Student: The target is a PadR-like family transcriptional regulator from Eubacteriales: MADFENQLKKGILSMLVLKLLKEKDMYGYEIIQKLEELSEGYHSLKEGTLYPMLYKFEDKGWVESYKVSFDEERKIPRKYYKITEHGKIEAFNQDMAWHILNEKTNKVLKYIDNKGGGNL

The starting antibody Fv, numbered sequentially along each chain, is: VH: EVQLQQSGPELVKPGASVKISCKASGYSFDDLVINWVKQSHGKNLEWIGLIEADNDKTRYNQKFKGKATLTVDKSSRTAYMELLSLTSEDSAVYYCARNNLETAAMDVWGAGTTVTVSS VL: DIQMTQTTSSLSASLGDRVTISCRASQDIDHELHWYQQKPDGTVNLLIFYASLLQSGVPSRFSGSGSGTDYSLTISNLEQEDIATYFCQQIYSYPLTFGGGTKLEIK

The two are predicted to dock like this:
């Protein structure tokens, strides 16, 4: 049961991270905390999963990183991640793929459920 | 694999200055952000300031402005802290610590440098 | 400056015990708090960052919690190697500041 649920979560993490980065540039642990907050703990992203994913995104040109030195905003120097224009297109494609998957999967499930309730 | 090697203990007279080194190994120096921390009487930790190796930018705790000067030498991969006009109140253990850019935490610390100001 | 208060300066517990070390900030620091362990030989290790995230290589018996102004470090199943002084640190604003430390001894 947990193995199936974990596979489902892994399949959508890429979409969720790209979508968060469409809102604003974030440092890695800001992504982890925001995802946990918005999902009420359901999506608990670890650094061992997040950073390899961000490296893959950079390699594909979907995301780039930059160091922010401290400035007038009093930020400790941190590495921030920013979605590129190519990454925004990919985020849209993944979002659409998920919605289509959800819709078509639910059609199958509703057919089966209606069959159980359609006696006589 | 990432290490910070600090210079050895210093015994100095009041009014002198001292320069403490912190050499980085196993790490890209251009991404290095080094904090300096004072520990008095084996207890209190005080943040002195930080320096970014790629641009030489420094930020100081106001308490240590005029007392401490932070520099880096990229060719030797070494950060330095110079302490001026030493008094007995400057006797402490001084640490350098790397600031991790992902977490903003001091995740690698040097072993510390003991400075003793003899009266 | 943000003051970090660890009201318990020393703590004594037995092997296998569960202990909690408290840290309070003078203002809301929005989880921008780290925990460090200083061994008796002076070695300093990062344990927890952003209040609750476990540093790589740190045993899972260490955990952090809290929000706003009140934070804690919990150590379960105390081991001999846990003899150390524990410091919290805020990174919310400059200057960065540490708590006064909590010395843990095992009997």
């Amino acid at each position: 049961m947990a193995d199936f649920e974990n596979q489902l979560k892994k399949g959508i993490l890429s979409m969720l991270v790209l979508k968060l980065l469409k809102e604003k540039d974030m440092y890695g642990y800001e992504i982890i905390q925001k995802l946990e907050e918005l999902s009420e703990g359901y999506h608990s992203l670890k650094e061992g999963t997040l950073y390899p994913m961000l490296y893959k995104f950079e390699d594909k040109g979907w995301v780039e990183s930059y160091k922010v030195s401290f400035d007038e905003e009093r930020k400790i120097p941190r590495k921030y991640y920013k979605i590129t224009e190519h990454g925004k297109i990919e985020a849209f494609n993944q979002d659409m793929a998920w919605h289509i998957l959800n819709e078509k999967t639910n059609k199958v499930l509703k057919y089966i459920d209606n069959k159980g309730g359609g006696n006589l | 694999e990432v290490q910070l090697q600090q210079s050895g203990p210093e015994l100095v007279k009041p009014g002198a200055s001292v320069k403490i080194s912190c050499k980085a190994s196993g790490y890209s120096f251009d991404d290095l952000v080094i904090n300096w921390v004072k520990q008095s009487h084996g207890k209190n930790l005080e943040w002195i300031g930080l320096i970014e190796a790629d641009n030489d930018k420094t930020r100081y705790n106001q308490k240590f402005k005029g007392k401490a000067t932070l520099t880096v030498d990229k060719s030797s991969r070494t950060a330095y802290m110079e302490l001026l006009s030493l008094t007995s109140e400057d006797s402490a253990v001084y640490y350098c610590a790397r600031n991790n850019l992902e977490t903003a935490a001091m995740d690698v610390w040097g072993a510390g440098t003991t400075v003793t100001v003899s009266s | 400056d943000i003051q970090m208060t660890q009201t318990t300066s020393s703590l004594s517990a037995s092997l296998g015990d569960r202990v909690t070390i408290s840290c309070r900030a003078s203002q809301d620091i929005d989880h921008e708090l780290h925990w460090y362990q200083q061994k008796p030989d002076g070695t300093v290790n990062l344990l927890i960052f952003y209040a609750s995230l476990l540093q790589s290589g740190v045993p899972s018996r260490f955990s952090g919690s809290g929000s706003g102004t009140d934070y804690s470090l919990t150590i379960s199943n105390l081991e001999q190697e846990d003899i150390a002084t524990y410091f919290c640190q805020q990174i919310y604003s400059y200057p960065l500041t540490f708590g006064g430390g909590t010395k843990l001894e095992i009997k």

Tutor: Every structure and effect here comes from a computed prediction of the interface, not from measurement.

Student: Is the variant with E to T at heavy position 52 a stronger or weaker binder than the starting design?

Tutor: A far weaker one, as predicted, so the start remains the current lead. Heavy E52, in CDR-H2, forms a salt bridge with target K67, hydrogen bonds to target S69 and rests against target P77. Threonine is shorter and uncharged, so it probably cannot do the same, though this variant cannot be placed reliably on the target.

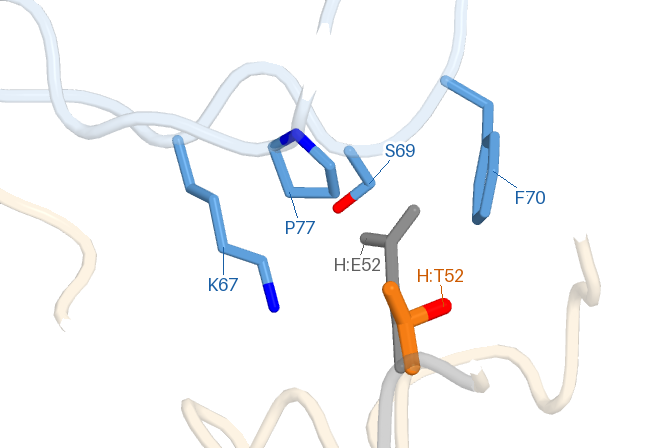
E to T at heavy position 52, with the old side chain gray, the new one orange, and target K67, S69, F70 and P77 blue. These views use one predicted model apiece and draw its polar contacts as dashes; the text goes by what most predictions agree on, which may be fewer bonds.

Student: Does F to S at light position 49 leave binding intact?

Tutor: Yes, predicted binding is essentially untouched, and the current lead stays. This framework phenylalanine lies against target Y29, whereas serine only grazes target E47. The ring seems dispensable here.

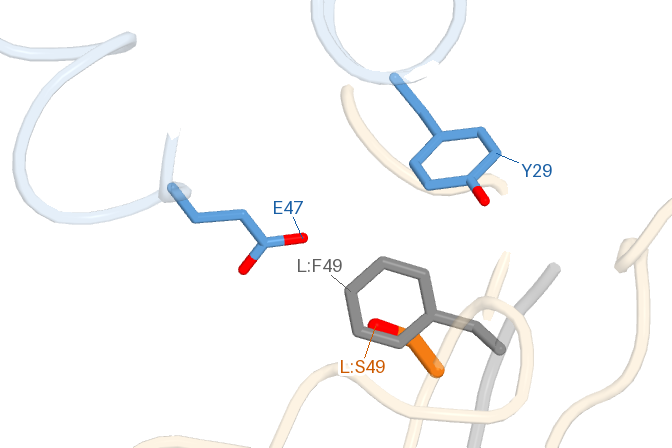
F to S at light position 49, with target Y29 and E47.

Student: Do S to Y at light position 93 and Y to S at light position 94 weaken or strengthen binding?

Tutor: They strengthen predicted binding, and this becomes the current lead. In CDR-L3, light Y93 lies against target R74 and K75, where serine hardly reached R74. Light S94 gives up the old tyrosine's contacts with target R74, K75 and I76 for backbone hydrogen bonds with R74, which also gains a salt bridge to light D1. Moving the ring may fit this target loop better, but neither mutation can be credited alone.

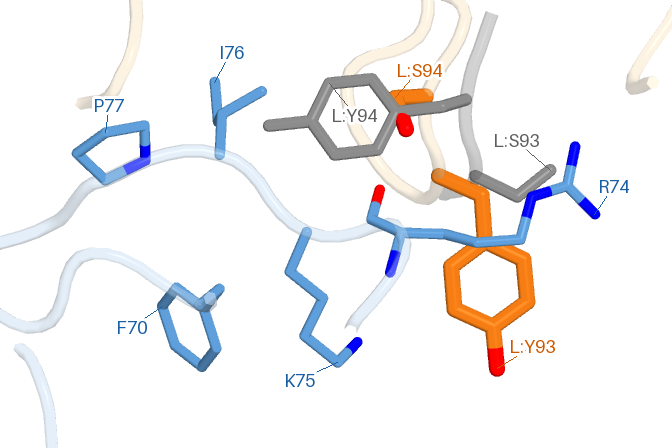
S to Y at light position 93 and Y to S at 94, with target R74, K75 and I76.

Student: What do D to E at heavy position 54, N to Y at heavy position 55 and F to A at light position 49 do to affinity?

Tutor: They lower predicted affinity. Heavy E54 keeps the salt bridge to target K67, and heavy Y55 leans on that lysine, but light A49 loses contact with target E47. Heavy V33 and L101 also come away from target P77, so looser packing may be the cost.

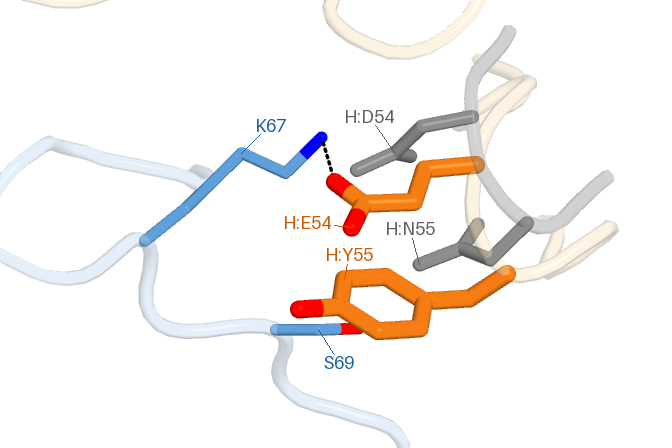
D to E at heavy position 54 and N to Y at 55, with target K67 and S69.

Student: Do R to V at heavy position 59 and L to R at light position 96 give better affinity than the current lead has?

Tutor: No, far poorer predicted affinity. Heavy R59 hydrogen bonds to the backbone of target F70, E73 and K75, which a valine side chain cannot do. Light R96 still meets target I76, but puts a charge against a hydrophobic residue. Either change could hurt.

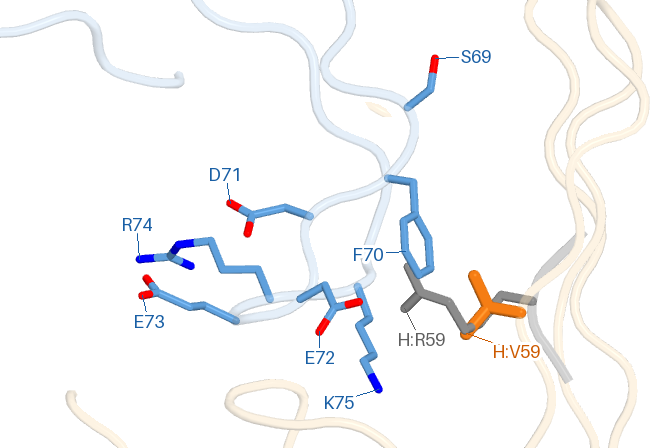
R to V at heavy position 59, with target S69 through K75.

Student: What consequence do L to F at heavy position 101 and Y to L at light position 50 have?

Tutor: Modelled binding becomes weaker. Heavy F101, in CDR-H3, keeps leucine's contacts, including the backbone hydrogen bond with target K79. Light L50, in CDR-L2, still meets target Y29 but loses target Y27 and, lacking a hydroxyl, the hydrogen bond to target R78. This variant cannot separate the two effects.

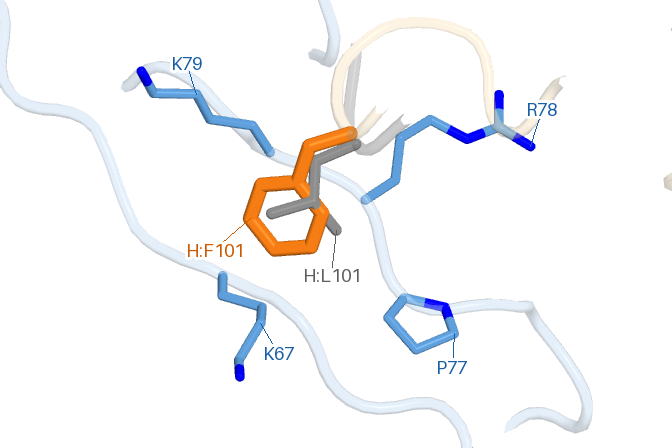
L to F at heavy position 101, with target K67, P77, R78 and K79.

Student: With Y to L at light position 50 and P to E at light position 95, is the binder stronger or weaker?

Tutor: Neither; it is predicted to bind equivalently, and the current lead stays. Light L50 loses the same contacts as before, while light E95 gives up proline's faint touch on target R74. Leucine thus looks tolerable, which suggests that the bulkier heavy F101 contributed to the previous decline.

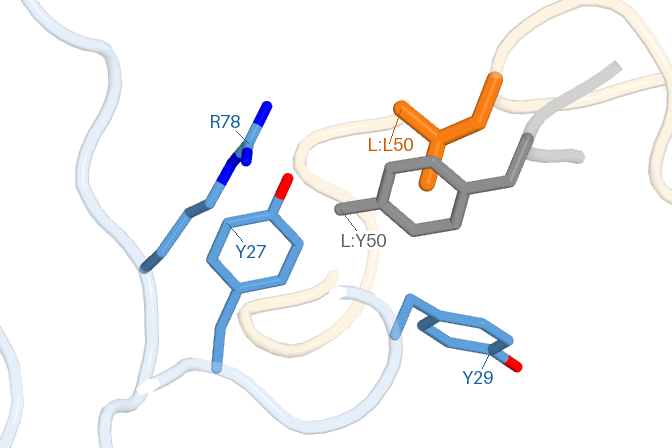
Y to L at light position 50, with target Y27, Y29 and R78.

Student: Is binding intact after D to F at heavy position 54, Y to H at light position 50 and Y to F at light position 93?

Tutor: No, predicted binding is impaired. Heavy F54 touches target K67 but cannot pair with its charge, and heavy E52 loses its bridge there too, although heavy D31 gains one. Light H50 hydrogen bonds to target Q33 instead of R78, and light F93 loses target K75. Disturbed charge pairing is one plausible cause.

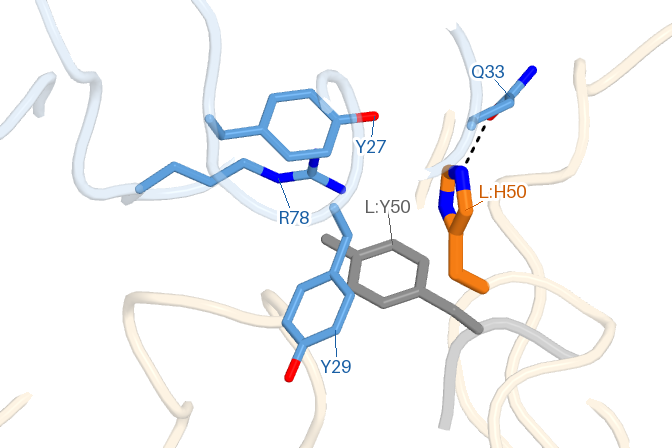
Y to H at light position 50, with target Y27, Y29, Q33 and R78.

Student: Do K to R at heavy position 57, F to Q at light position 49 and Y to L at light position 50 weaken or strengthen binding?

Tutor: They weaken it in the prediction. Heavy R57 rests on target F70, giving up lysine's salt bridge with target D71, so keeping a charge need not keep its partner. Light Q49 only brushes target Y29, and light L50 retains just target Y27. These losses may add up.

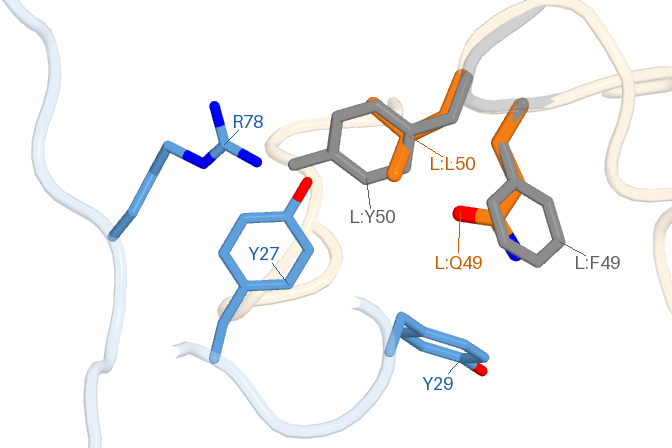
F to Q at light position 49 and Y to L at 50, with target Y27, Y29 and R78 and the old binder overlaid on the new pose.

Student: What does F to D at light position 49 do to affinity?

Tutor: It raises predicted affinity, and this becomes the current lead. The ring lay against target E47; aspartate now puts a like charge nearby, while light L53 gains contact with that glutamate. Like charges normally repel, so the contacts do not readily explain the gain.

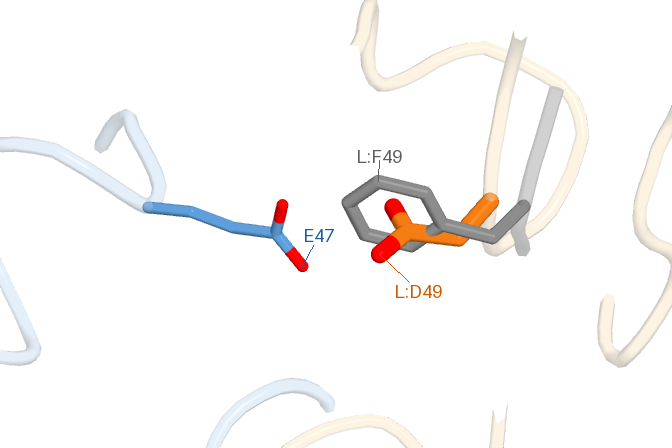
F to D at light position 49, with target E47.

Student: Is affinity better with E to S at heavy position 52, Y to L at light position 93 and S to L at light position 94?

Tutor: No, it is predicted to be far poorer. Both light leucines keep contact with target R74. Heavy S52, however, offers target K67 only a hydrogen bond in place of a salt bridge, and loses target S69 and P77. Given the threonine result, the missing glutamate is the likeliest cause.

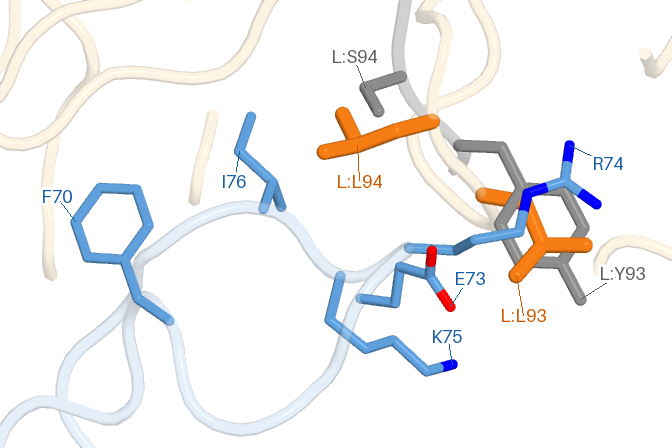
Y to L at light position 93 and S to L at 94, with target R74, K75 and I76.

Student: What follows for binding from E to Y at heavy position 52?

Tutor: Computed binding becomes far weaker. Tyrosine lies against target K67 and P77 but makes neither the salt bridge nor the hydrogen bond to target S69. Small and large replacements both fare badly, suggesting that this site needs the carboxylate.

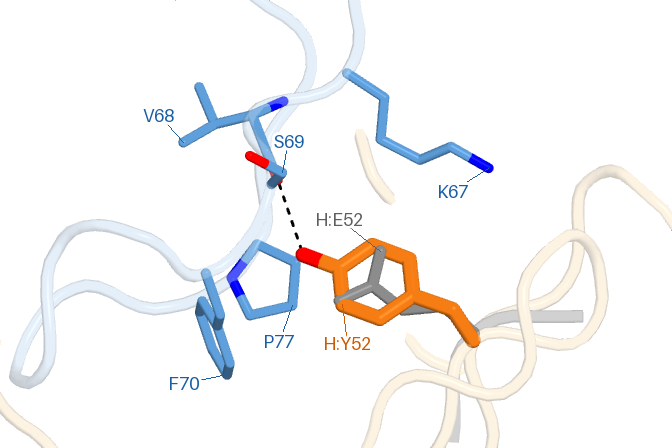
E to Y at heavy position 52, with target K67, S69 and P77.

Student: Do F to E at heavy position 29 and A to D at heavy position 104 make a stronger binder or a weaker one?

Tutor: A stronger one, as modelled, and it becomes the current lead. Heavy D104, in CDR-H3, keeps alanine's contact with target I76 and adds a salt bridge to target R78. Heavy position 29, in CDR-H1, has no lasting contact before or after, but its neighbour D30 now pairs with target K79. Matching these basic residues probably helps, though neither mutation is isolated.

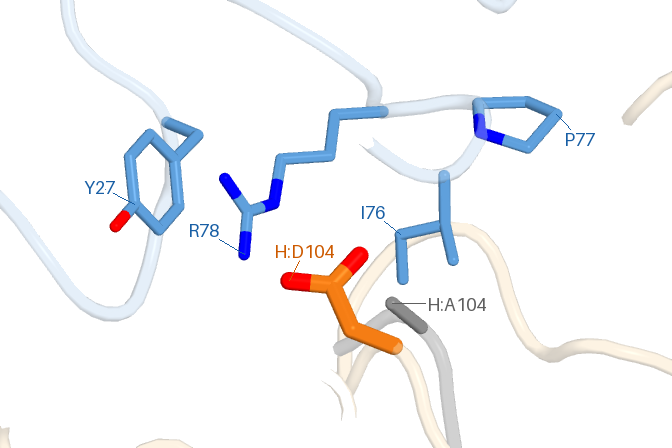
A to D at heavy position 104, with target Y27, I76, P77 and R78.

Student: Do E to V at heavy position 102 and I to F at light position 91 leave binding intact?

Tutor: No, they impair predicted binding. Heavy V102 still meets target Y51 but loses glutamate's hydrogen bond to target Y55 and salt bridge with target K79. Light F91 loses isoleucine's contact with target I76 and merely skims target R78. Both the polar and the hydrophobic losses may matter.

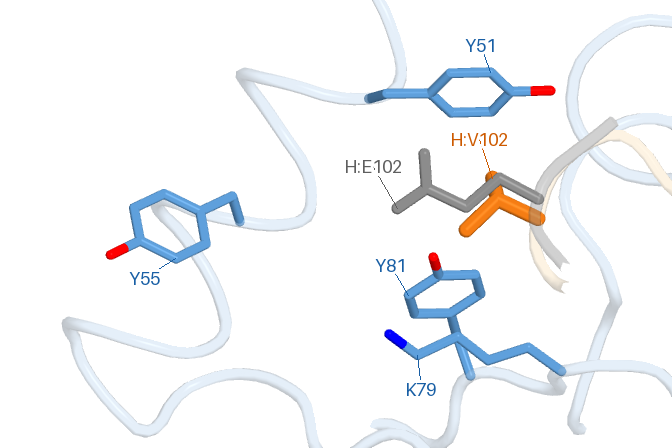
E to V at heavy position 102, with target Y51, Y55, K79 and Y81.

Student: Is binding weakened or strengthened by L to R at heavy position 50 and S to R at light position 94?

Tutor: It is predicted to be greatly weakened, and the binder shifts. Heavy L50 sat against target F70 and P77, whereas arginine brings a positive charge near target K67. Light R94 keeps a backbone bond with target R74, but heavy E52 loses its bonds to target K67 and S69. Extra positive charge probably suits this basic surface poorly.

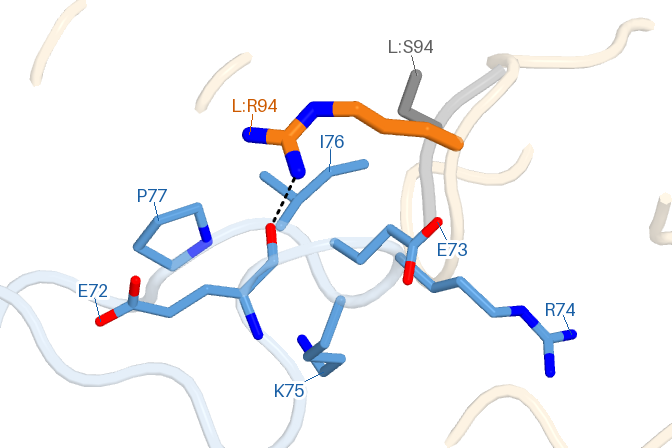
S to R at light position 94, with target E72 through P77 and the old binder overlaid on the new pose.

Student: What happens to affinity with E to Q at heavy position 102, D to F at light position 49 and Q to H at light position 55?

Tutor: Predicted affinity rises, and this becomes the current lead. Heavy Q102 loses the bridge to target K79 but keeps the hydrogen bonds to target Y51 and Y55. Light F49 replaces a like charge beside target E47 with packing, and light H55 hydrogen bonds to that glutamate, where glutamine had no lasting contact. Better surroundings for target E47 may contribute, but the three mutations share the credit.

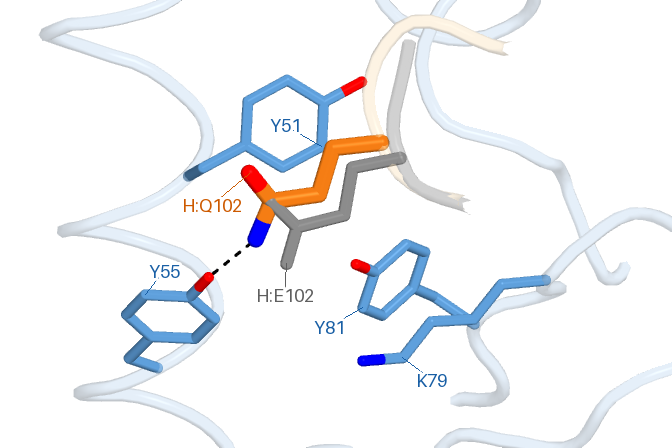
E to Q at heavy position 102, with target Y51, Y55, K79 and Y81.

Student: Do Q to E at heavy position 102 and D to A at heavy position 104 give better affinity than the current lead has?

Tutor: No, far poorer predicted affinity. Heavy E102 regains the bridge to target K79 but hydrogen bonds to target Y81 instead of Y51 and Y55. Heavy A104 still touches target I76 and R78, without the salt bridge. That fits an important role for the aspartate, although both positions change together.

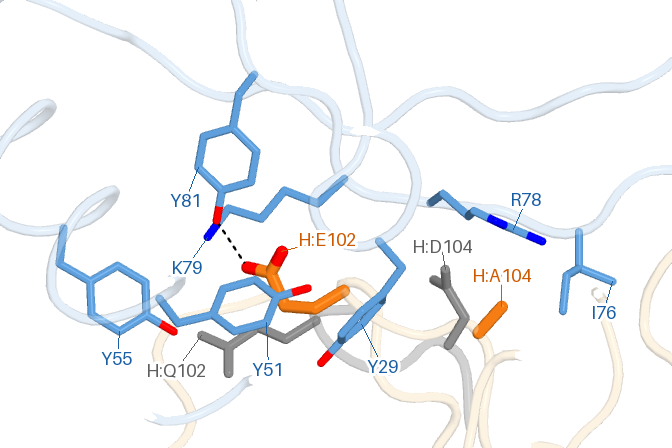
Q to E at heavy position 102 and D to A at 104, with target Y51, Y55, I76, R78, K79 and Y81.

Student: Which design comes out best overall?

Tutor: The current lead, predicted to bind far better than the start, with a confidently modelled interface. It carries heavy E29, Q102 and D104 and light H55, Y93 and S94, with light position 49 back to F: VH: EVQLQQSGPELVKPGASVKISCKASGYSEDDLVINWVKQSHGKNLEWIGLIEADNDKTRYNQKFKGKATLTVDKSSRTAYMELLSLTSEDSAVYYCARNNLQTDAMDVWGAGTTVTVSS VL: DIQMTQTTSSLSASLGDRVTISCRASQDIDHELHWYQQKPDGTVNLLIFYASLLHSGVPSRFSGSGSGTDYSLTISNLEQEDIATYFCQQIYYSPLTFGGGTKLEIK

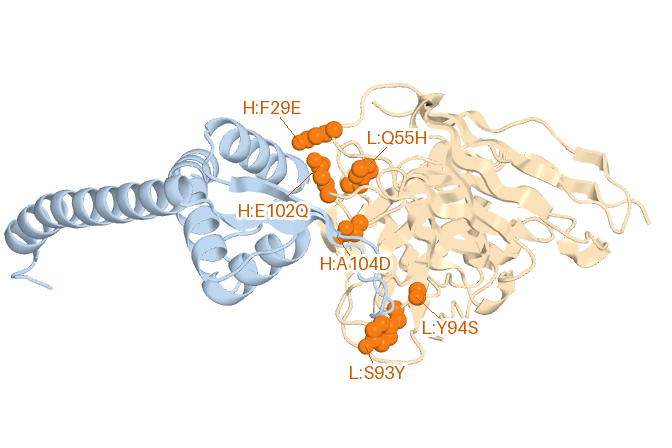
The final complex, with the target pale blue, the binder pale orange and side chains that differ from the start as orange spheres.

Student: What does this target want from a binder?

Tutor: The predictions favor acids facing its basic residues: heavy E52 and D54 at target K67, heavy D104 and light E32 at target R78, and heavy E29 and D30 at target K79. Heavy E52 has the clearest support. Positive side chains fit where they have partners, with heavy K57 at target D71 and heavy R59 on the nearby backbone.

They also favor aliphatic side chains at light positions 91 and 96 against target I76, and at heavy position 50 against target P77. Light Y93 beside a small S94 suits target R74 and K75, while polar heavy Q102 and light H55 supply hydrogen bonds to target Y55 and E47, respectively. Light positions 49 and 50 appear more forgiving.

Above all, the predictions argue against replacing heavy E52. With less certainty, since these mutations come in combinations, they also argue against arginine at the hydrophobic sites, bulky rings at heavy position 101 or light position 91, and removing heavy R59 or D104.